# Mutating a nanobody against Cupin

The target is Cupin: MARVLRSDEIEAKVLSDLAKRRTLTGENLMITRYEVKAGASFETHSHPEEQMGYVIKGKIEFFVGDPEQLYVFEGGTFFHFESNEPHRSHVMEDSMVIDVFSPPRPEYVPEAAG

Our starting nanobody, numbered sequentially along its chain, is: QVQLQESGGGLVQAGGSLRLSCAASGSTSGILYNGWYRQAPGKQRELLASISNGGRTVYADSVKDRFTISRDNAKNTVYLQINSLKPEDTAVYYCNSEKRISPRLLEAYWGQGTQVTVSS

In silico complex, binder last:
Amino acid sequence: MARVLRSDEIEAKVLSDLAKRRTLTGENLMITRYEVKAGASFETHSHPEEQMGYVIKGKIEFFVGDPEQLYVFEGGTFFHFESNEPHRSHVMEDSMVIDVFSPPRPEYVPEAAG
Amino acid sequence: QVQLQESGGGLVQAGGSLRLSCAASGSTSGILYNGWYRQAPGKQRELLASISNGGRTVYADSVKDRFTISRDNAKNTVYLQINSLKPEDTAVYYCNSEKRISPRLLEAYWGQGTQVTVSS
Repeated sequence: MARVLRSDEIEAKVLSDLAKRRTLTGENLMITRYEVKAGASFETHSHPEEQMGYVIKGKIEFFVGDPEQLYVFEGGTFFHFESNEPHRSHVMEDSMVIDVFSPPRPEYVPEAAG
Repeated sequence: QVQLQESGGGLVQAGGSLRLSCAASGSTSGILYNGWYRQAPGKQRELLASISNGGRTVYADSVKDRFTISRDNAKNTVYLQINSLKPEDTAVYYCNSEKRISPRLLEAYWGQGTQVTVSS
């Protein structure tokens, strides 16, 4: 059975005035769309879930690995973080980013649609 | 609030060196990262170097052999040593601080900038 939802049918999880996300989860996959404003930053974290993503628009500095390597992600960028790859980010311009996780992140399941 | 003041910029001949300073005041507890950026006229602001509260550093590839970031915690001051300067290093140099505002979420504070001009 398919589920088809528009963004406005998914309640946003608001993290701050600078960041919110919307999540849809299935059995083996989770997709999250972040909306983040310039000036937001995210502290280094890691997670066992493998992550892929796509930057729809904006500009984000990502610091990945240990030792950290700098990447600048702009609109049109695909990215992939292996399981437990540490990463942090600085949002330089208002951005919209798709993240996909496998398996679904347990922390995001309560906020997911469905 | 965190207030940042850069100093140490100026006019220097190619091949020269400068040491930039970024003094922090106000509510400085909870700062996890400090950075130095630059912006040349008509260009986007670019990261040059970042330093964590534990002392780990990251450099942009374009400057990693010439620039060194360091911190003096007793003075609440972050430094950028910029060596072997080239005319293309001419820019306004900005420092920032990233302060935790909630679990895993930080907010950036910026200084007003200091001009570095490298003559040939």

Every structure and binding outcome here is a computed prediction, and none has been measured.

## E98L and E107R

We begin with two mutations in the nanobody's CDR3 loop, E98L and E107R. In the starting design, our first parent, E98 hydrogen-bonds to the target's S41 and rests against its H90, while E107 only grazes target G39.

The pair is predicted to be harmful, so we keep the parent. The mutant has no reliable placement on the target, which leaves us without new contacts to inspect. Leucine cannot make glutamate's side-chain hydrogen bond, and that is one plausible cost.

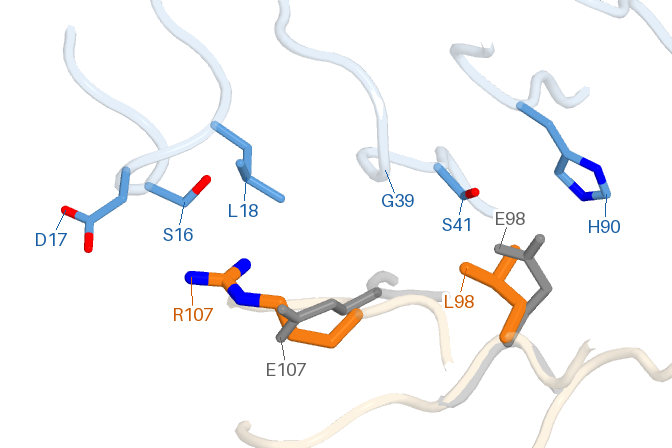
E98L and E107R are overlaid on the parent's pose, with old side chains in gray, new ones in orange, and target residues including D17, G39, S41 and H90 in blue. Each close-up shows one of several predicted models, with close polar atoms joined by dashes; a bond that most other predictions lack is treated as absent in the text.

## Y33H and L106F

Next come Y33H in CDR1 and L106F in CDR3. Y33 hydrogen-bonds to target T44 and leans on target R88. L106 pairs its backbone with that of the target's S41 and lies against both S41 and E43.

This mutant is predicted to be very harmful, and no trustworthy complex emerges. Histidine may be too short to reach T44, and a rigid phenyl ring may fit poorly where leucine sits. Either could be responsible.

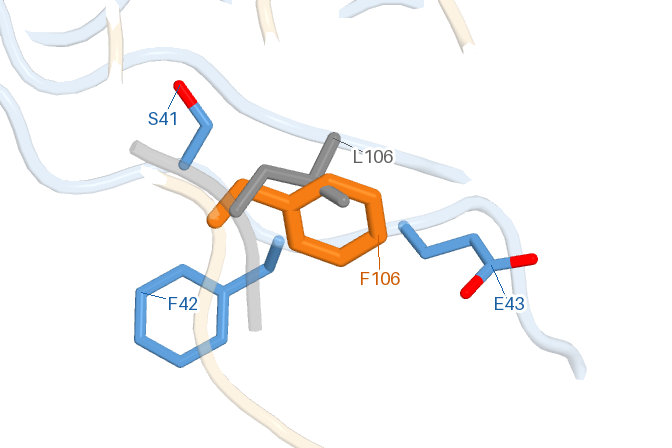
L106F is superimposed on the parent's pose beside target S41, F42 and E43.

## R100E and L106I

Now consider R100E with L106I. Both original residues meet the target's E43: R100 forms a salt bridge with it, and L106 nestles against it and target S41.

Here the prediction is strongly harmful, with the binding geometry left uncertain. The charge reversal is the natural suspect, since it would put one carboxylate beside another. Isoleucine also branches closer to the backbone than leucine does, which could disturb the fit.

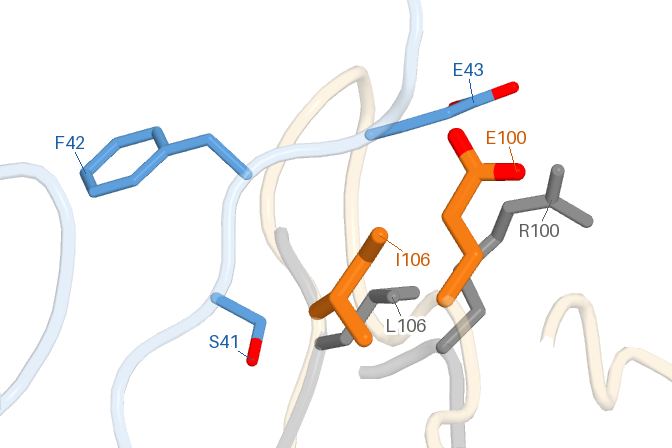
R100E and L106I appear with target S41, F42 and E43.

## V58F and E107R

This mutant combines V58F in CDR2 with E107R. V58 sits against the target's F63 and E68, and E107 has just its glancing contact with target G39.

Together they are predicted to be very helpful, and the mutant becomes our parent. F58 keeps valine's contacts and extends to target L70. R107 forms a salt bridge with target D17 and lies along L18, while the nanobody's L47 loses touch with target E61. Broader hydrophobic coverage and a new charge pair could each explain the gain. Since E107R also appeared beside E98L, suspicion for that earlier loss shifts toward position 98.

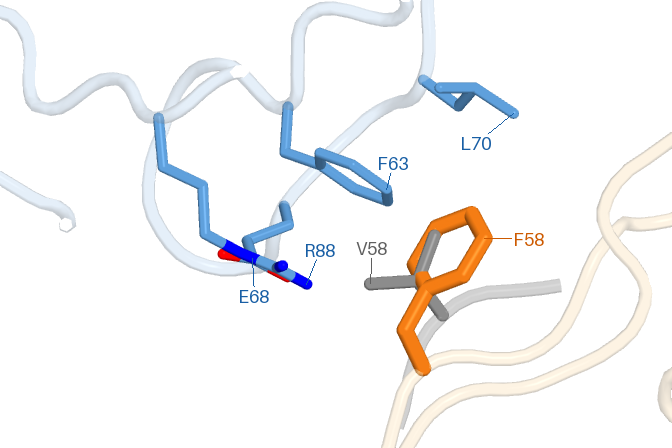
V58F is shown among target F63, E68, L70 and R88.

## E98N and L105Y

With F58 and R107 in place, we turn to E98N and L105Y. In this parent, E98 hydrogen-bonds to both S41 and H90 of the target. L105 occupies a hydrophobic patch made of target L15, A19 and F42.

The combination is predicted to be highly harmful, and the nanobody cannot be positioned with confidence. Asparagine is shorter than glutamate and uncharged, so it may fail to span the two partners. Tyrosine brings extra bulk and a hydroxyl to a nonpolar site.

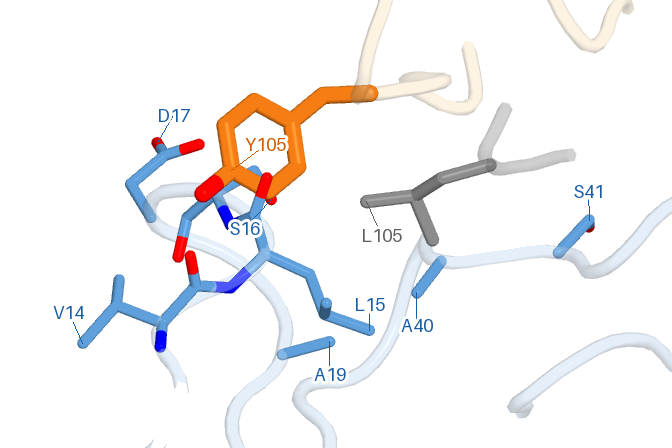
L105Y is laid over the parent's pose near target L15, S16, A19 and A40.

## E98Y and L105W

At the same positions we now have E98Y and L105W. These replace the glutamate that links target S41 and H90, and the leucine tucked against target L15, A19 and F42.

Two aromatic rings are predicted to be very harmful as well, and yield no dependable structure of the complex. Tryptophan is amply hydrophobic, so any trouble at 105 probably concerns size or shape. Tyrosine at 98 may also be a poor substitute for a flexible carboxylate.

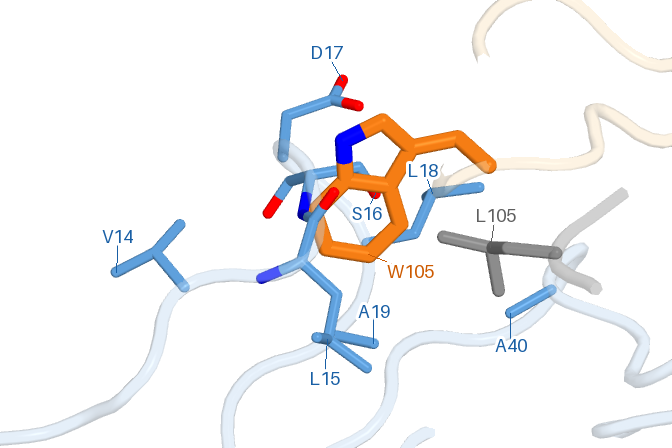
L105W is overlaid on the parent's pose alongside target V14 through A19 and A40.

## R100S and I101V

R100S and I101V shorten two neighboring side chains in CDR3. R100 holds the salt bridge to target E43, whereas I101 merely brushes target S16 and L18.

Trimming them is predicted to be severely harmful. Neither new residue keeps a consistent contact with the target. Farther away, the nanobody's Y37 loses its packing against target M92, and its E98 loses packing against target H90. Because I101 touches so little to begin with, the missing salt bridge seems the likelier cause.

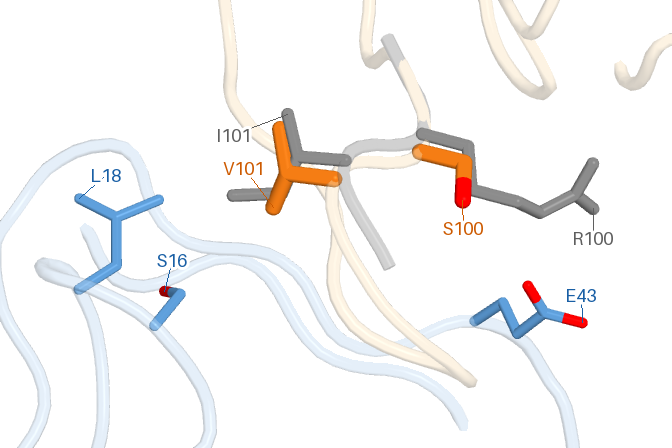
R100S and I101V are drawn with target S16, L18 and E43.

## Y33T and I101L

What about Y33T with I101L? Y33 supplies a hydrogen bond to target T44 and a ring against target R88, and I101 sits at the fringe of target S16 and L18.

The mutations are predicted to be harmful, and the parent stays. L101 does settle against S16, but T33 makes no lasting contact. Threonine has a hydroxyl, as tyrosine does, yet apparently lacks the reach to use it here.

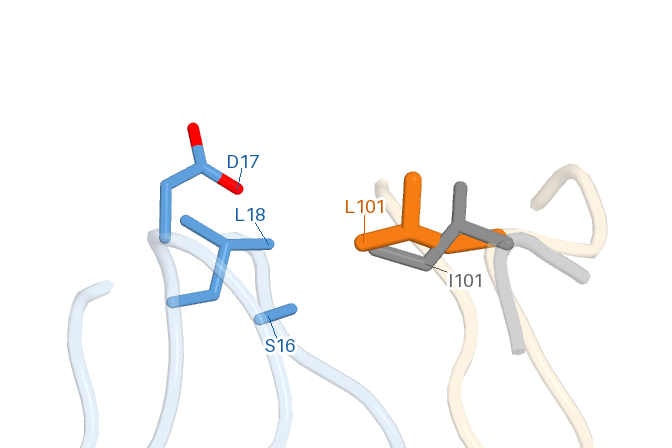
I101L is seen beside target S16, D17 and L18.

## R104G and A108D

Our next mutations are R104G and A108D. R104 makes a backbone hydrogen bond with target E43 and also bonds to target H45, but its positive charge lies close to the target's own R105. A108 rests on target G39, their backbones hydrogen-bonded.

This pair is predicted to be strongly helpful, and we carry both mutations forward in a new parent. Both backbone bonds survive. G104 gives up the H45 bond and sheds the nearby like charge, while D108 adds packing and a hydrogen bond to target H90. Meanwhile, the nanobody's E98 loses its own bond to H90, and its L105 leaves target A19. Relief of repulsion, the new H90 contact, or both may outweigh those losses.

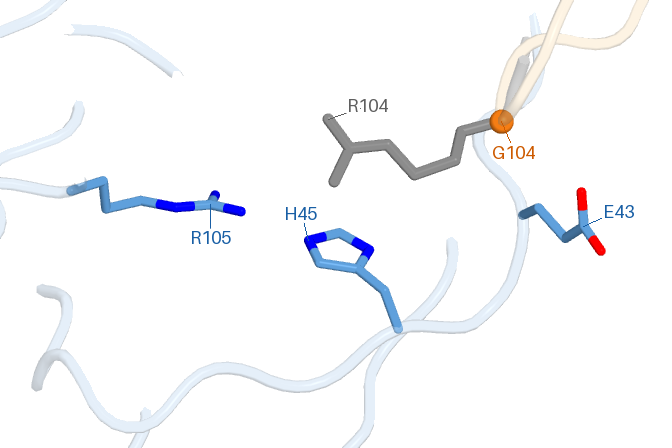
R104G is shown with target E43, H45 and R105.

## S50K and G104M

From this parent, we look at S50K and G104M. S50, in CDR2, hydrogen-bonds to target R88. G104 meets target E43 through the backbone alone.

The predicted effect is very harmful, even though contacts multiply. K50 forms a salt bridge with target E61, bonds to H90 and touches F63. M104 keeps the backbone pairing and lies against target E43 and H45. However, lysine replaces a hydrogen bond to R88 with a positive charge beside that arginine, which may cost more than the additions return.

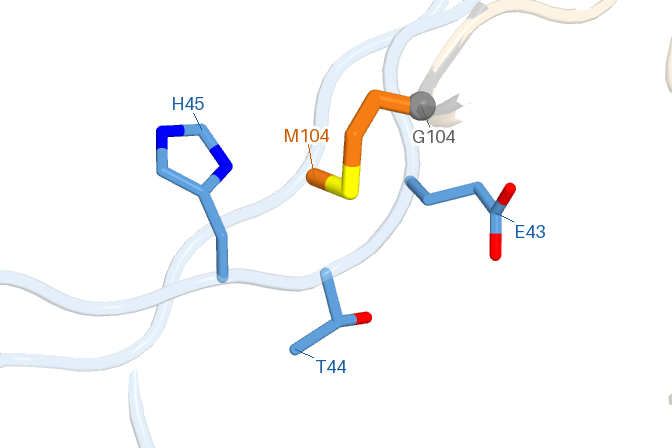
G104M appears next to target E43, T44 and H45.

## Y33H and L106D

Y33H returns, this time with L106D. Y33 still engages target T44 and R88. L106 bonds to the backbone of target S41 and stretches across S41, F42 and E43.

These changes are predicted to be highly harmful, and no convincing bound arrangement is found. Aspartate would remove nonpolar surface and bring a negative charge near E43, while histidine may again fall short of tyrosine's partners.

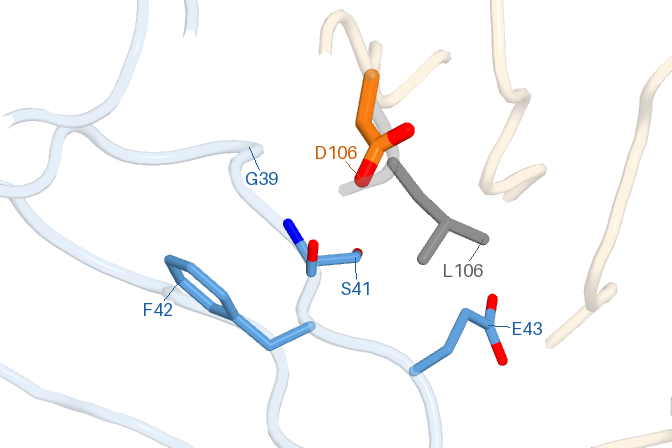
L106D is pictured with target G39, S41, F42 and E43.

## E98W and D108K

E98W and D108K replace two acidic residues that both touch the target's H90. E98 also hydrogen-bonds to target S41, and D108 bonds to H90 itself and to the backbone of target G39.

Replacing them is predicted to be severely harmful. With the complex too uncertain to read, we can only infer that a bulky indole and a long, positive side chain suit this polar site less well than the carboxylates do.

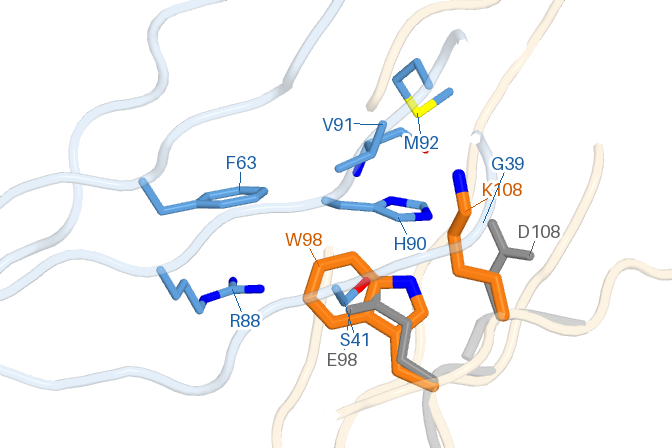
E98W and D108K are superimposed on the parent's pose near target G39, S41, H90 and M92.

## F58V and G104L

Now F58V restores the starting valine, accompanied by G104L. In the parent, F58 covers target F63 and L70, and G104 has only its backbone bond to target E43.

The swap is predicted to be harmless, with no real gain either, so we retain F58 and G104. V58 contacts target F63 and E68, and L104 keeps the backbone bond while reaching target H45. The nanobody's Y33 also gains a bond to the backbone of target T44, and its L47 regains target E61. Phenylalanine may therefore be dispensable, or these additions may compensate for it. Position 104 evidently can accommodate more than glycine.

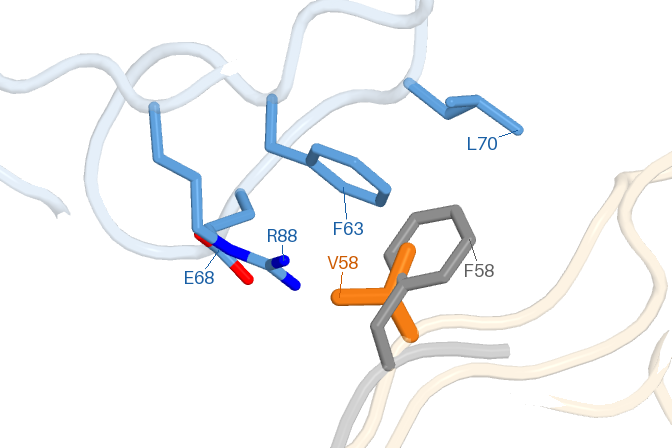
F58V is drawn among target F63, E68, L70 and R88.

## L105M and D108F

Here we have L105M and D108F. L105 sits on target L15 and F42, while D108 touches and hydrogen-bonds to target G39 and H90.

Prediction marks this mutant as very harmful. M105 spreads onto target S16 and A19 as well, and F108 keeps the G39 backbone bond and adds target M92. The bond from position 108 to H90 disappears, although the nanobody's E98 recovers one. Losing aspartate or leucine's branched shape may matter, but the contacts do not readily explain so large a drop.

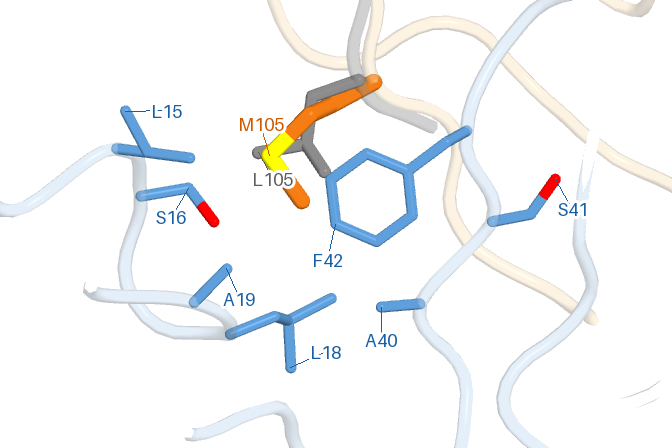
L105M is shown with target residues including L15, S16, A19 and F42.

## I101L and L105Q

This mutant carries I101L and L105Q. I101 scarcely reaches target S16, whereas L105 is seated against target L15 and F42.

The result is predicted to be strongly harmful, with no well-defined binding mode. Glutamine would set a polar amide against two hydrophobic side chains, a plausible penalty. We cannot clear I101L, though, because we have not seen it alone.

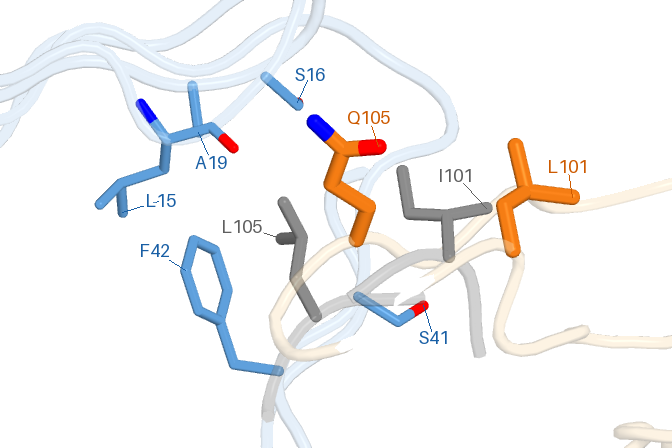
I101L and L105Q are laid over the parent's pose beside target L15, S16, A19 and F42.

## G104R and R107E

G104R and R107E each bring back a starting residue. G104 pairs with the backbone of target E43, and R107 makes the salt bridge to target D17 while resting on L18.

Going back is predicted to be very harmful. R104 regains target H45 but again approaches the target's R105. The nanobody's E107 still touches L18, without the salt bridge. Both changes worsen the charge match, which suggests that electrostatics contributes to the earlier gains, though we cannot divide the effect between them.

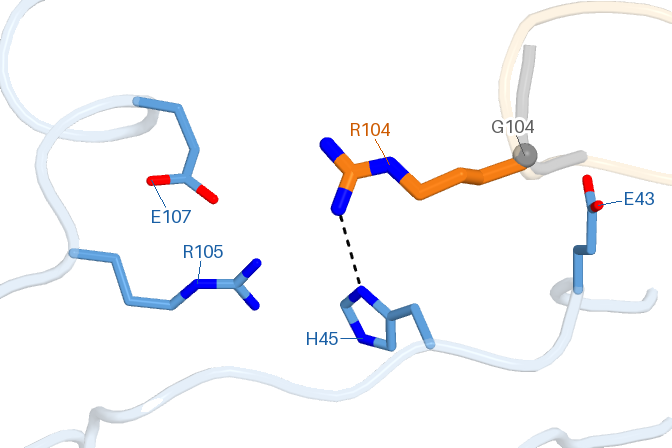
G104R appears with the target's E43, H45, R105 and E107.

## R100S and L106T

We revisit R100S, now with L106T. R100 is the charged partner of target E43, and L106 lies along target S41 to E43.

These smaller, polar residues are predicted to be highly harmful. S100 hardly reaches E43. T106 keeps the backbone bond and adds a hydrogen bond to S41, but loses leucine's packing. The nanobody's Y33 also switches its hydrogen bond from target T44 to R88. A new polar contact seems poor compensation for a salt bridge and a fitted hydrophobic side chain.

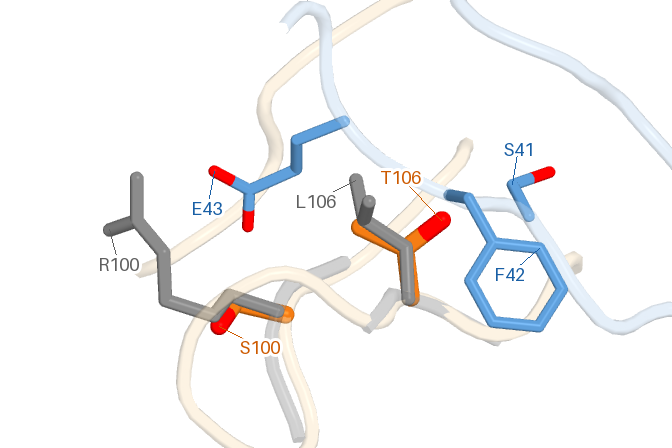
R100S and L106T are seen against target S41, F42 and E43.

## L106F and D108N

Take L106F together with D108N. L106 covers target S41, F42 and E43, and D108 bonds to target G39 and H90.

The pair is predicted to be very harmful, and its position on the target is unresolved. Phenylalanine may crowd the target strand, while asparagine keeps aspartate's size but loses a charge that may favor the H90 interaction. Neither explanation is tested separately.

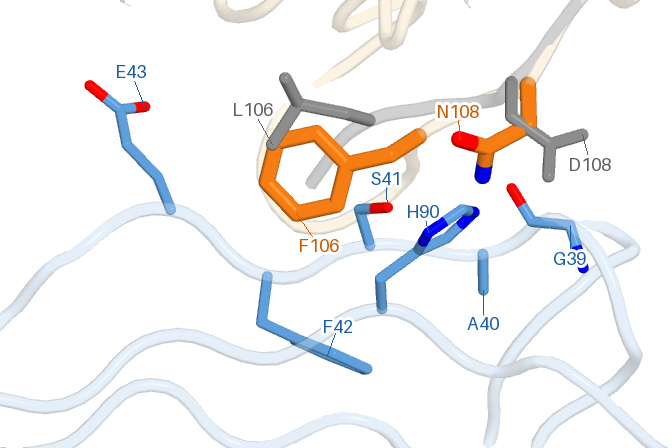
L106F and D108N are overlaid on the parent's pose with target G39 through E43 and H90.

## The design with V58F, R104G, E107R and A108D

The best design overall carries V58F, R104G, E107R and A108D. It is predicted to bind far better than the starting nanobody, with a confidently modelled interface.

Its sequence is: QVQLQESGGGLVQAGGSLRLSCAASGSTSGILYNGWYRQAPGKQRELLASISNGGRTFYADSVKDRFTISRDNAKNTVYLQINSLKPEDTAVYYCNSEKRISPGLLRDYWGQGTQVTVSS

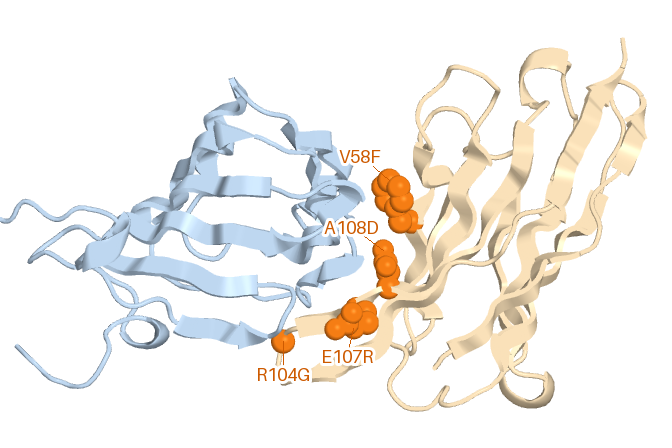
The whole complex shows the target in pale blue and the nanobody in pale orange, with side chains that differ from the start as orange spheres.

So what does this target want? The predictions favor a CDR3 whose backbone at 104, 106 and 108 pairs with target E43, S41 and G39. Along that stretch, they favor leucine at 105, against target L15 and F42, and at 106, across target S41 to E43. Charges should complement the surface: R100 for target E43, R107 for target D17, and the acidic E98 and D108 around target H90. Position 104 appears to prefer an uncharged residue, such as glycine or leucine.

Outside CDR3, the favored design keeps Y33 reaching target T44 and a small, polar S50 beside target R88. A hydrophobic residue at 58 joins the nanobody's L47 over target F63. Framework Y37 bonds to target E61 and H90, and W110 rests on target M92, though no mutant tests the framework.

Because the mutations come in pairs, these individual preferences remain inferences. The predictions argue against like charges near target E43, R88 and R105, against aromatic or polar replacements for the two CDR3 leucines, and against giving up a well-matched polar partner simply to touch more of the target.